# Shaping a minibinder against holo-[acyl-carrier-protein] synthase

Holo-[acyl-carrier-protein] synthase activates acyl carrier protein by attaching a phosphopantetheine arm taken from coenzyme A. The target here was a Terrabacteria group version, possibly a single domain of it.

Target sequence: MRREAFLESAIDCKSIAYNTAVLETGVDIVEIQRVAELAQRYGERFGQRVFGPEEWQTFRGRPHSLAARFAAKEAVIKALGSPNMALHEIRVVRVPGARPEVELVGRAHQRAEELGVRRVALSISHSHEYAVAVAVLERGPGVDRS

Starting 77-residue minibinder: MPSKLNVDDKPLLMLEVRRVFAGEEPDVDIVENPDGTVTVTVTARGKSASETVPAEEYDSSDIVQLLLRIRRKIDAQ

This is the structural model for those sequences.
Amino acid sequence: MRREAFLESAIDCKSIAYNTAVLETGVDIVEIQRVAELAQRYGERFGQRVFGPEEWQTFRGRPHSLAARFAAKEAVIKALGSPNMALHEIRVVRVPGARPEVELVGRAHQRAEELGVRRVALSISHSHEYAVAVAVLERGPGVDRS
Amino acid sequence: MPSKLNVDDKPLLMLEVRRVFAGEEPDVDIVENPDGTVTVTVTARGKSASETVPAEEYDSSDIVQLLLRIRRKIDAQ
């Protein structure tokens, strides 16, 4: 966790200020039922469009997992700052006991290269009704601000 | 199981439409034409624009490109 602008932690703020990386963020919240209804109605067309064959085959029939991954993909797209990519180009990779990770392919990968993205961090949570995801991209100081 | 873009795809297309037109409360309409093309119309910010494409299978990237063309037309009004 990092302190806001409060300077009581001046040493910690200066340590954070030594970090010259730029952070790009995105957040998304989605109704689990909406994702479940799309999956039920469109089947493979929805699955291929949003998840691609591997994620879809693994998580079809698991609406909380599908919604969480959907929200994660949307959060990453928002952090990349361009709508010009497909959701299936953002892949959520999860090893049991580990934090979720992100693989980028196609136009999503191209956009990340344009920004100089070094890392993508992802956090996901859900209730009975909603899934939410937060993405944070770290990019290097060599990227133009304008 | 048809995979071609068709009139029943509105809820599926809204995935890309809501992203391309985020915060603009967009709506989409799809019309299949007699010549084998499909016309996609987006209404956003009280304005509408359309693109007509062959009735084919399109991936999400193709749909985003189509929607970006529509957005440019709306922005030019």
């Amino acid at each position: 966790m990092r302190r806001e602008a409060f300077l009581e932690s001046a040493i910690d703020c200066k340590s954070i200020a030594y970090n010259t990386a730029v952070l790009e963020t995105g957040v998304d919240i989605v109704e689990i039922q909406r994702v479940a209804e799309l999956a039920q109605r469109y089947g493979e067309r929805f699955g291929q469009r949003v998840f691609g064959p591997e994620e879809w085959q693994t998580f079809r029939g698991r609406p909380h997992s599908l919604a969480a991954r959907f929200a994660a993909k949307e959060a990453v797209i928002k952090a990349l700052g361009s709508p010009n990519m497909a959701l299936h180009e953002i892949r959520v990779v999860r090893v049991p006991g580990a934090r979720p990770e992100v693989e980028l392919v196609g136009r999503a990968h191209q956009r990340a290269e344009e920004l100089g993205v070094r890392r993508v961090a992802l956090s996901i949570s859900h209730s009975h009704e909603y899934a939410v995801a937060v993405a944070v991209l770290e990019r290097g100081p060599g990227v133009d601000r304008s | 199981m048809p995979s071609k873009l068709n009139v029943d795809d509105k809820p599926l297309l809204m995935l890309e439409v809501r992203r391309v037109f985020a915060g603009e409360e967009p709506d989409v309409d799809i019309v299949e034409n007699p010549d084998g093309t499909v016309t996609v119309t987006v209404t956003a910010r009280g304005k509408s624009a359309s693109e007509t494409v062959p009735a084919e299978e399109y991936d999400s990237s193709d749909i985003v490109q189509l929607l970006l063309r529509i957005r440019r037309k709306i922005d030019a009004q």

The site combined an arginine-rich helical surface, running from target R34 to V50, with nearby helical residues such as F70, E74, I77 and R107 and a loop spanning P83 to A86. The binder met it with two helices and the loop preceding them.

All structures were computed, and every effect reported here rests on a predicted assessment of the interface, not on measurement. Each round tested a substitution in the working design, the best sequence up to that point.

## The binder's opening loop and second helix

The first round, L68K, was predicted to destabilize the complex. In the binder's second helix, L68 had rested against target N84, which the lysine only grazed. Binder R19 also lost its hold on target P83, suggesting a disturbance beyond the substituted position.

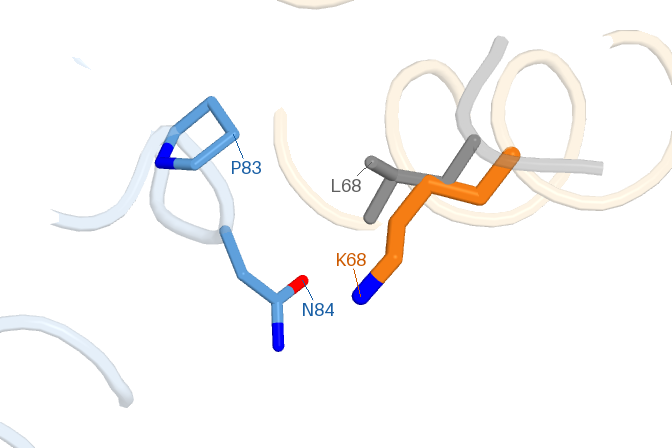
L68K beside target P83 and N84, with the old side chain in gray, the new one in orange and target residues in blue. Each close-up shows one of several predicted models, with close polar atoms joined by dashes; the discussion ignores those that don't recur across predictions.

D9I, in the binder's opening loop, was predicted to be severely damaging. The aspartate had formed a salt bridge with target R45, and with isoleucine the model could not place the binder reliably. A hydrocarbon side chain cannot offset an arginine's charge, so that pairing was probably an important anchor.

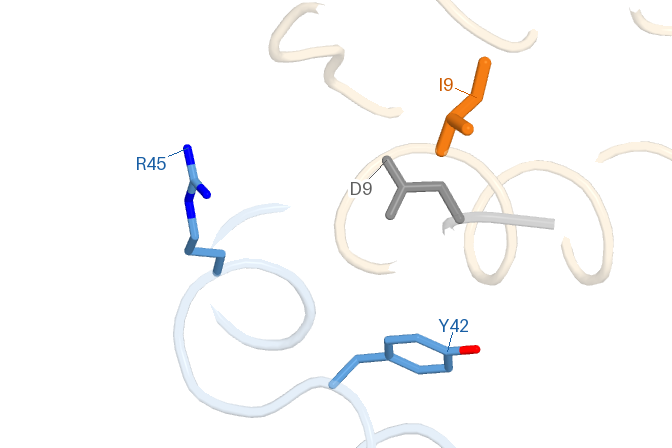
D9I with target Y42 and R45.

Earlier in the same loop, S3E was predicted to be tolerated, with no real gain. Serine had just brushed target R45, whereas glutamate lay against it without forming a salt bridge. Binder L15 meanwhile lost contact with target L38. The working design kept its serine.

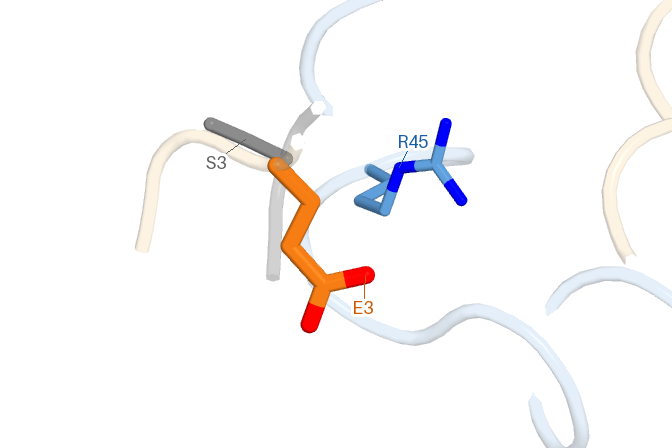
S3E near target R45.

V64W, in the second helix, scored below the working design. Valine had only skimmed target P83, N84 and M85. Tryptophan pressed against P83 and N84, but binder P11 came away from target R41. The large ring may have gained its local contact by shifting the rest of the binder.

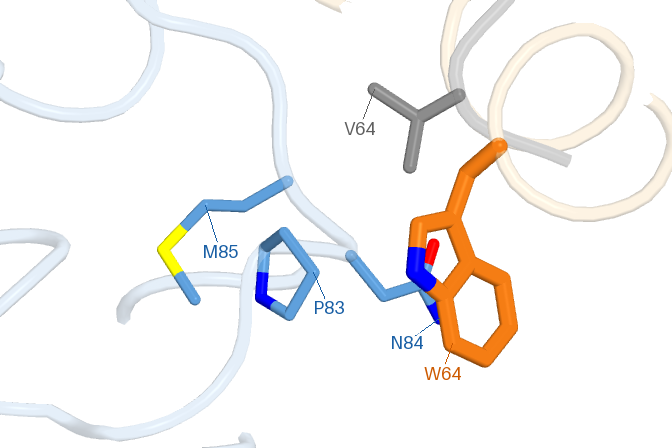
V64W against target P83, N84 and M85.

The calculation also disfavored L68N. Unlike leucine, asparagine kept no consistent contact with the target, and the hydrogen bond from binder Q65 to target N84 disappeared. A new backbone hydrogen bond between binder P2 and target R45 apparently did not compensate.

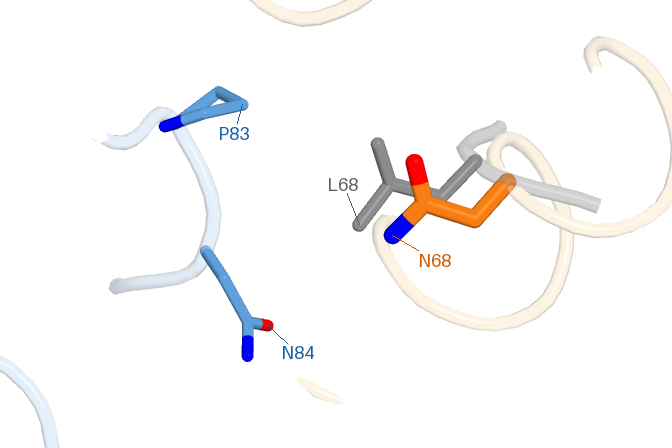
L68N with target P83 and N84.

## The first helix and the edge of the second

E16R was predicted to bind far worse. Binder E16, in the first helix, had formed a salt bridge with target R49, and the arginine variant had no dependable modelled arrangement. Charge reversal likely turned an attraction into a repulsion.

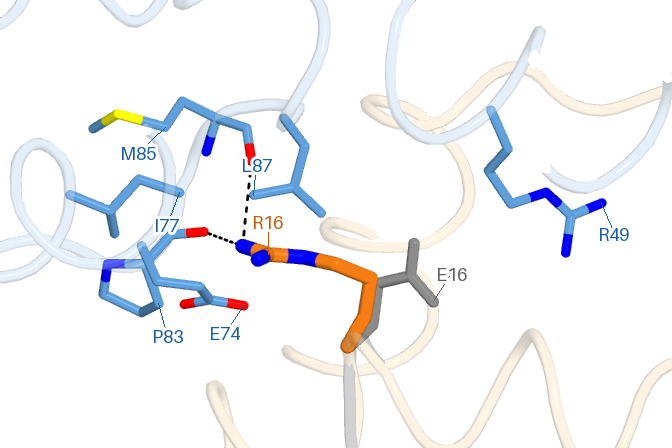
E16R amid target R49, E74, I77 and the region around M85.

L12M scored about level with the working design and was not kept. Methionine lay against target Y42, R45, F46 and R49, just as leucine had. Either side chain seemed able to supply the nonpolar surface suited to those aromatic rings and arginine stems.

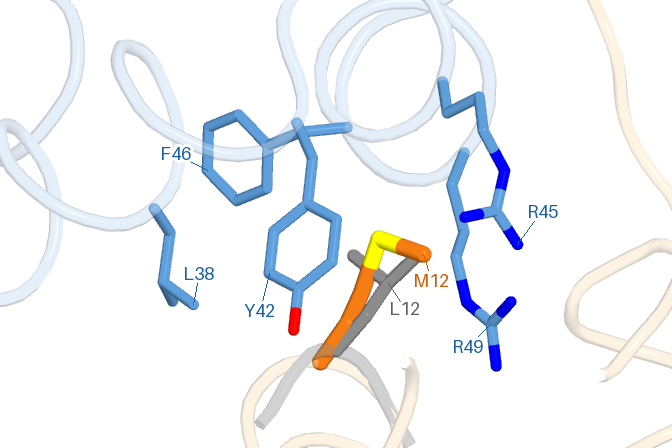
L12M among target Y42, R45, F46 and R49.

L15R was predicted to destabilize the complex. Leucine had nestled against target L38, F46 and F70. Arginine retained F70 and formed salt bridges with target D28 and E74, but gave up L38 and F46. Those new pairings may not have repaid the cost of putting a long, charged side chain in a largely hydrophobic spot.

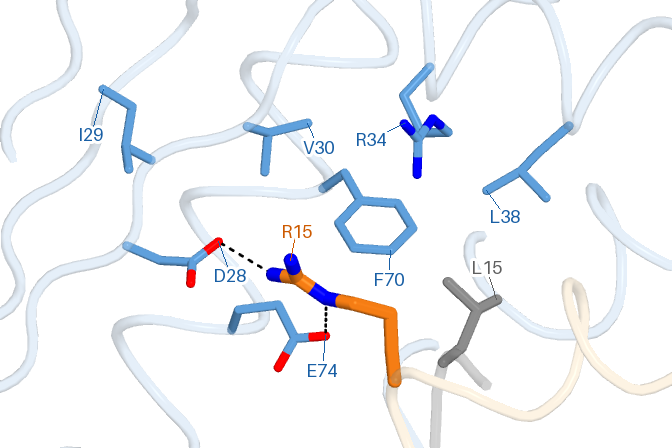
L15R with target D28, L38, F70 and E74.

E16Y scored far below the working design. Tyrosine made only glancing contact with target R49, where glutamate had formed its salt bridge. Binder S61 gained a hydrogen bond to target R107, while binder L68 left target N84. As with E16R, the missing negative charge was a plausible cause.

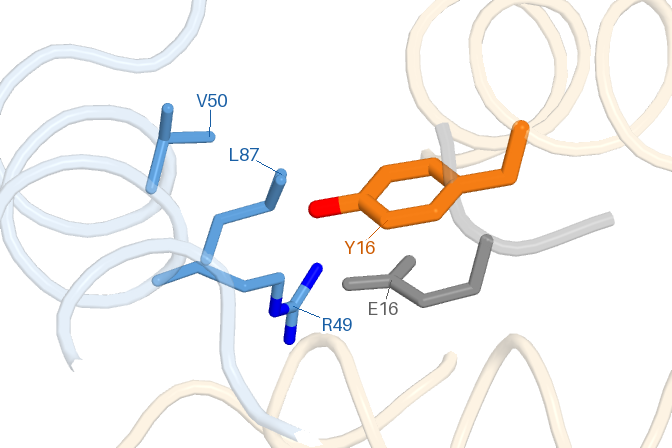
E16Y beside target R49, V50 and L87.

Back in the second helix, L68V was predicted to bind worse. Valine made no lasting target contact, and binder L12 and R19 lost interactions with target R45 and P83, respectively, although the binder's N-terminus gained some. Lysine, asparagine and valine had all failed to preserve the contact with target N84, suggesting that leucine's reach and nonpolar shape both mattered.

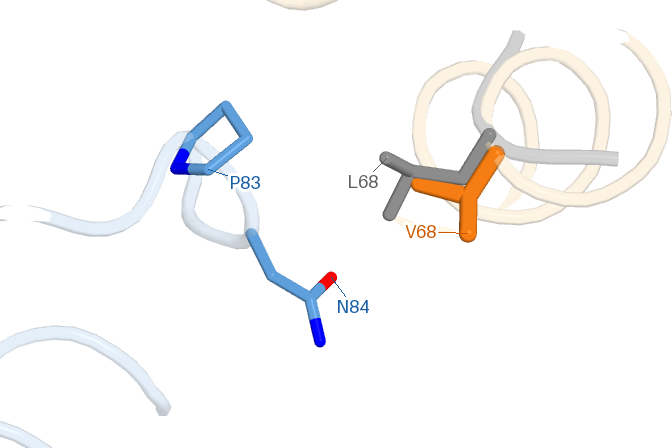
L68V near target P83 and N84.

L15V was predicted to be advantageous and entered the working design. Valine kept leucine's contact with target F70 while relinquishing L38 and F46, so the contacts alone did not explain the gain. Taken with L15R, it hinted that a compact, nonpolar side chain fitted this position best.

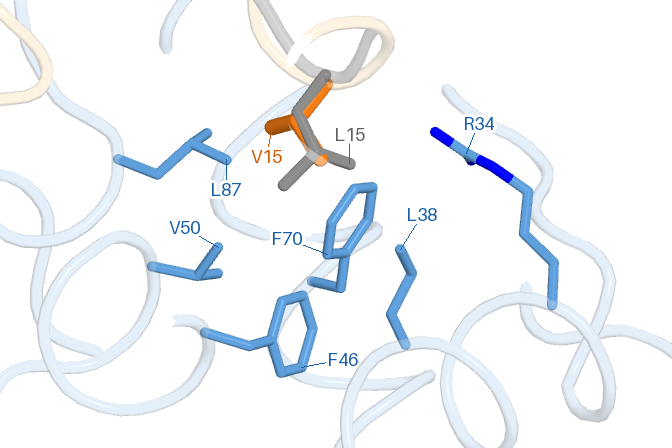
L15V with target L38, F46 and F70.

L12F was disfavored by the calculation. In the updated working design, leucine touched target Y42, F46 and R49. Phenylalanine kept these, added R45 and made a backbone hydrogen bond to R49. The richer contacts gave no reason for the decline, though a rigid ring may have been harder to accommodate than leucine or methionine.

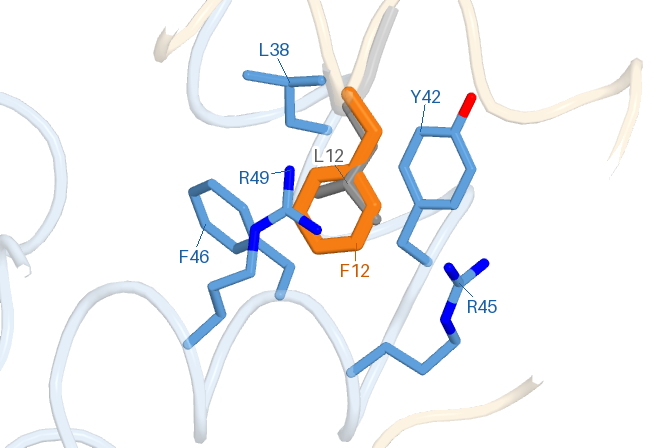
L12F among target Y42, R45, F46 and R49.

E16Q was predicted to bind worse. Glutamine still lay against target R49 and hydrogen-bonded to it, but the salt bridge was gone, as was binder D8's backbone hydrogen bond to target R41. Because glutamine is nearly glutamate's shape, this round pointed most directly to the charge. Its hydrogen bond may explain why it cost less than arginine or tyrosine.

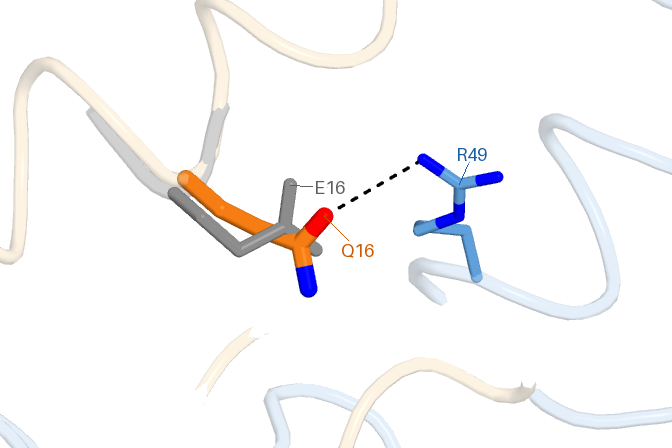
E16Q facing target R49.

## Around the target's P83 to A86 loop

V64L left the predicted binding essentially unchanged and was not adopted. Valine by then rested against target N84, and leucine touched M85 instead, while binder S60 lost contact with target A86. The position seemed to accept either of these aliphatic side chains.

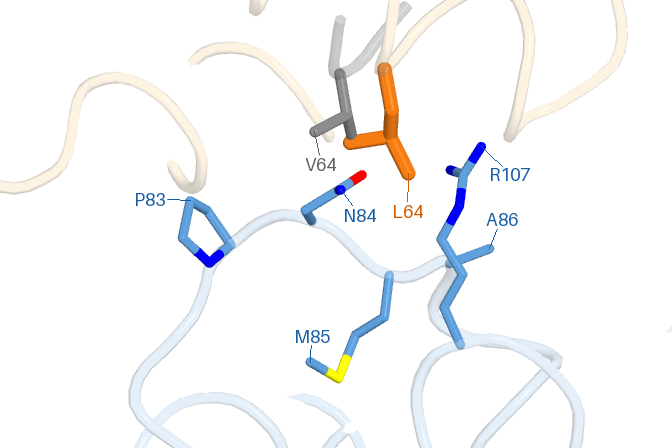
V64L alongside target N84, M85 and A86.

S60A scored above the working design and was carried forward. In the second helix, serine had sat against target A86, whereas alanine leaned on target R49. Binder E16 also settled against R49, although binder R19 lost its side-chain packing with target P83. A methyl group may have suited the arginine's nonpolar stem, and alanine generally favors helices.

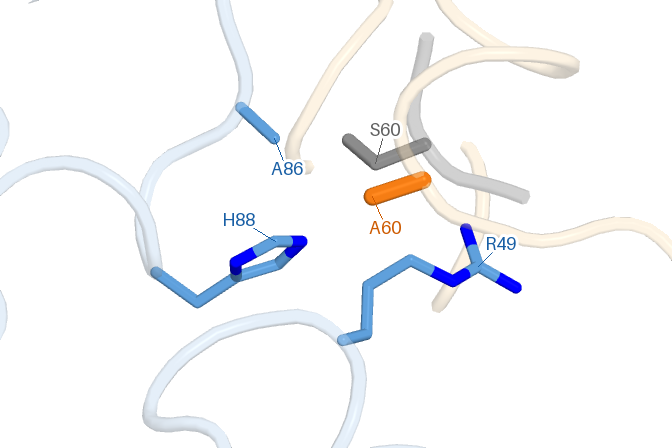
S60A with target R49, A86 and H88.

Next door, S61N was predicted to be neutral, so serine stayed. It had been only loosely in touch with target A86 and R107. Asparagine hydrogen-bonded to target E89 and lay against R107, but binder E16 fitted less closely against target R49. These changes may have cancelled out.

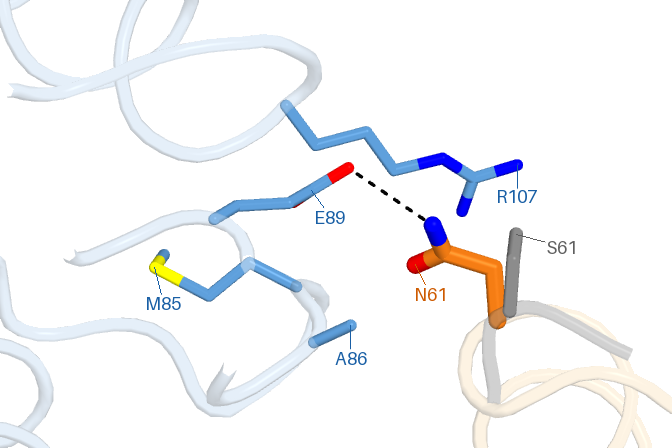
S61N near target A86, E89 and R107.

R19Y, in the first helix, was predicted to stabilize the complex and joined the working design. Arginine had formed a salt bridge with target E74, touched I77 and hydrogen-bonded to the backbone of P83 and M85. Tyrosine gave up the salt bridge and the P83 hydrogen bond, kept the one to M85, and nestled among I77, P83 and L87. Its ring probably suited this nonpolar patch while still offering a polar tip. Binder V20, S61 and I63 also gained contacts with target P83, R107 and R49, respectively.

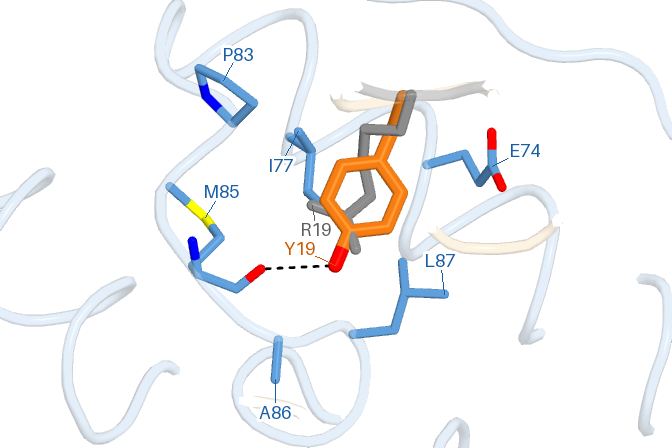
R19Y among target E74, I77, P83, M85 and L87.

V64T was predicted to be damaging and was dropped. Threonine exchanged valine's contact with target N84 for a hydrogen bond to the M85 backbone, and binder I63 parted from target R49. Since threonine is about valine's size, added polarity was the likely drawback.

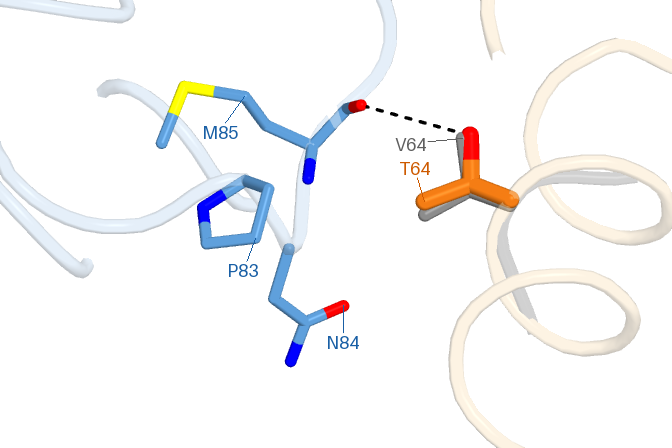
V64T with target P83, N84 and M85.

## The interface as a whole

The best design carried L15V, S60A and R19Y. It was predicted to bind far better than the starting sequence, with a confidently modelled interface.

Final sequence: MPSKLNVDDKPLLMVEVRYVFAGEEPDVDIVENPDGTVTVTVTARGKSASETVPAEEYDASDIVQLLLRIRRKIDAQ

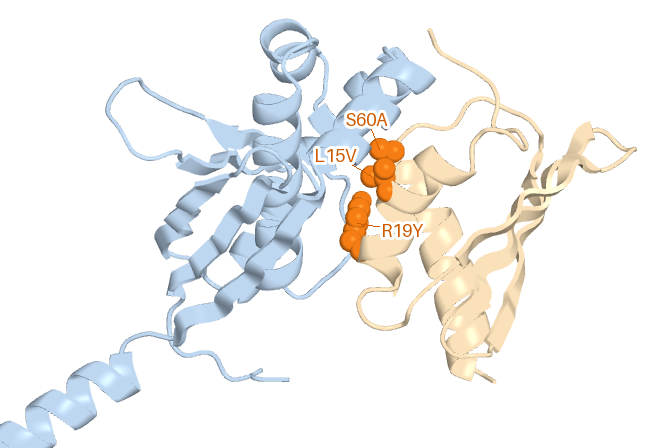
The final complex, with the target in pale blue, the binder in pale orange and side chains that differ from the start as orange spheres.

The predictions favor a binder that answers the target's arginines with acids: D9 opposite target R45, and E16 opposite target R49. Between them, binder position 12 calls for leucine or methionine against target Y42 and F46, and position 15 for a compact valine against target F70. At position 19, the favored tyrosine covers target I77, P83 and L87 while hydrogen-bonding to the M85 backbone.

In the second helix, the calculations prefer alanine at 60 beside target R49, valine or leucine at 64 along the target loop, and leucine at 68 against target N84. Binder Q65 also hydrogen-bonds to N84, and the D8 backbone to target R41 and Y42, though neither position was varied.

The predictions argue against removing either acid, placing bulky rings at 12 or 64, introducing arginine at 15 or threonine at 64, and shortening or adding polarity to L68. Extra contacts alone did not reliably help, and the modelled site favors side chains matched to it in size and charge.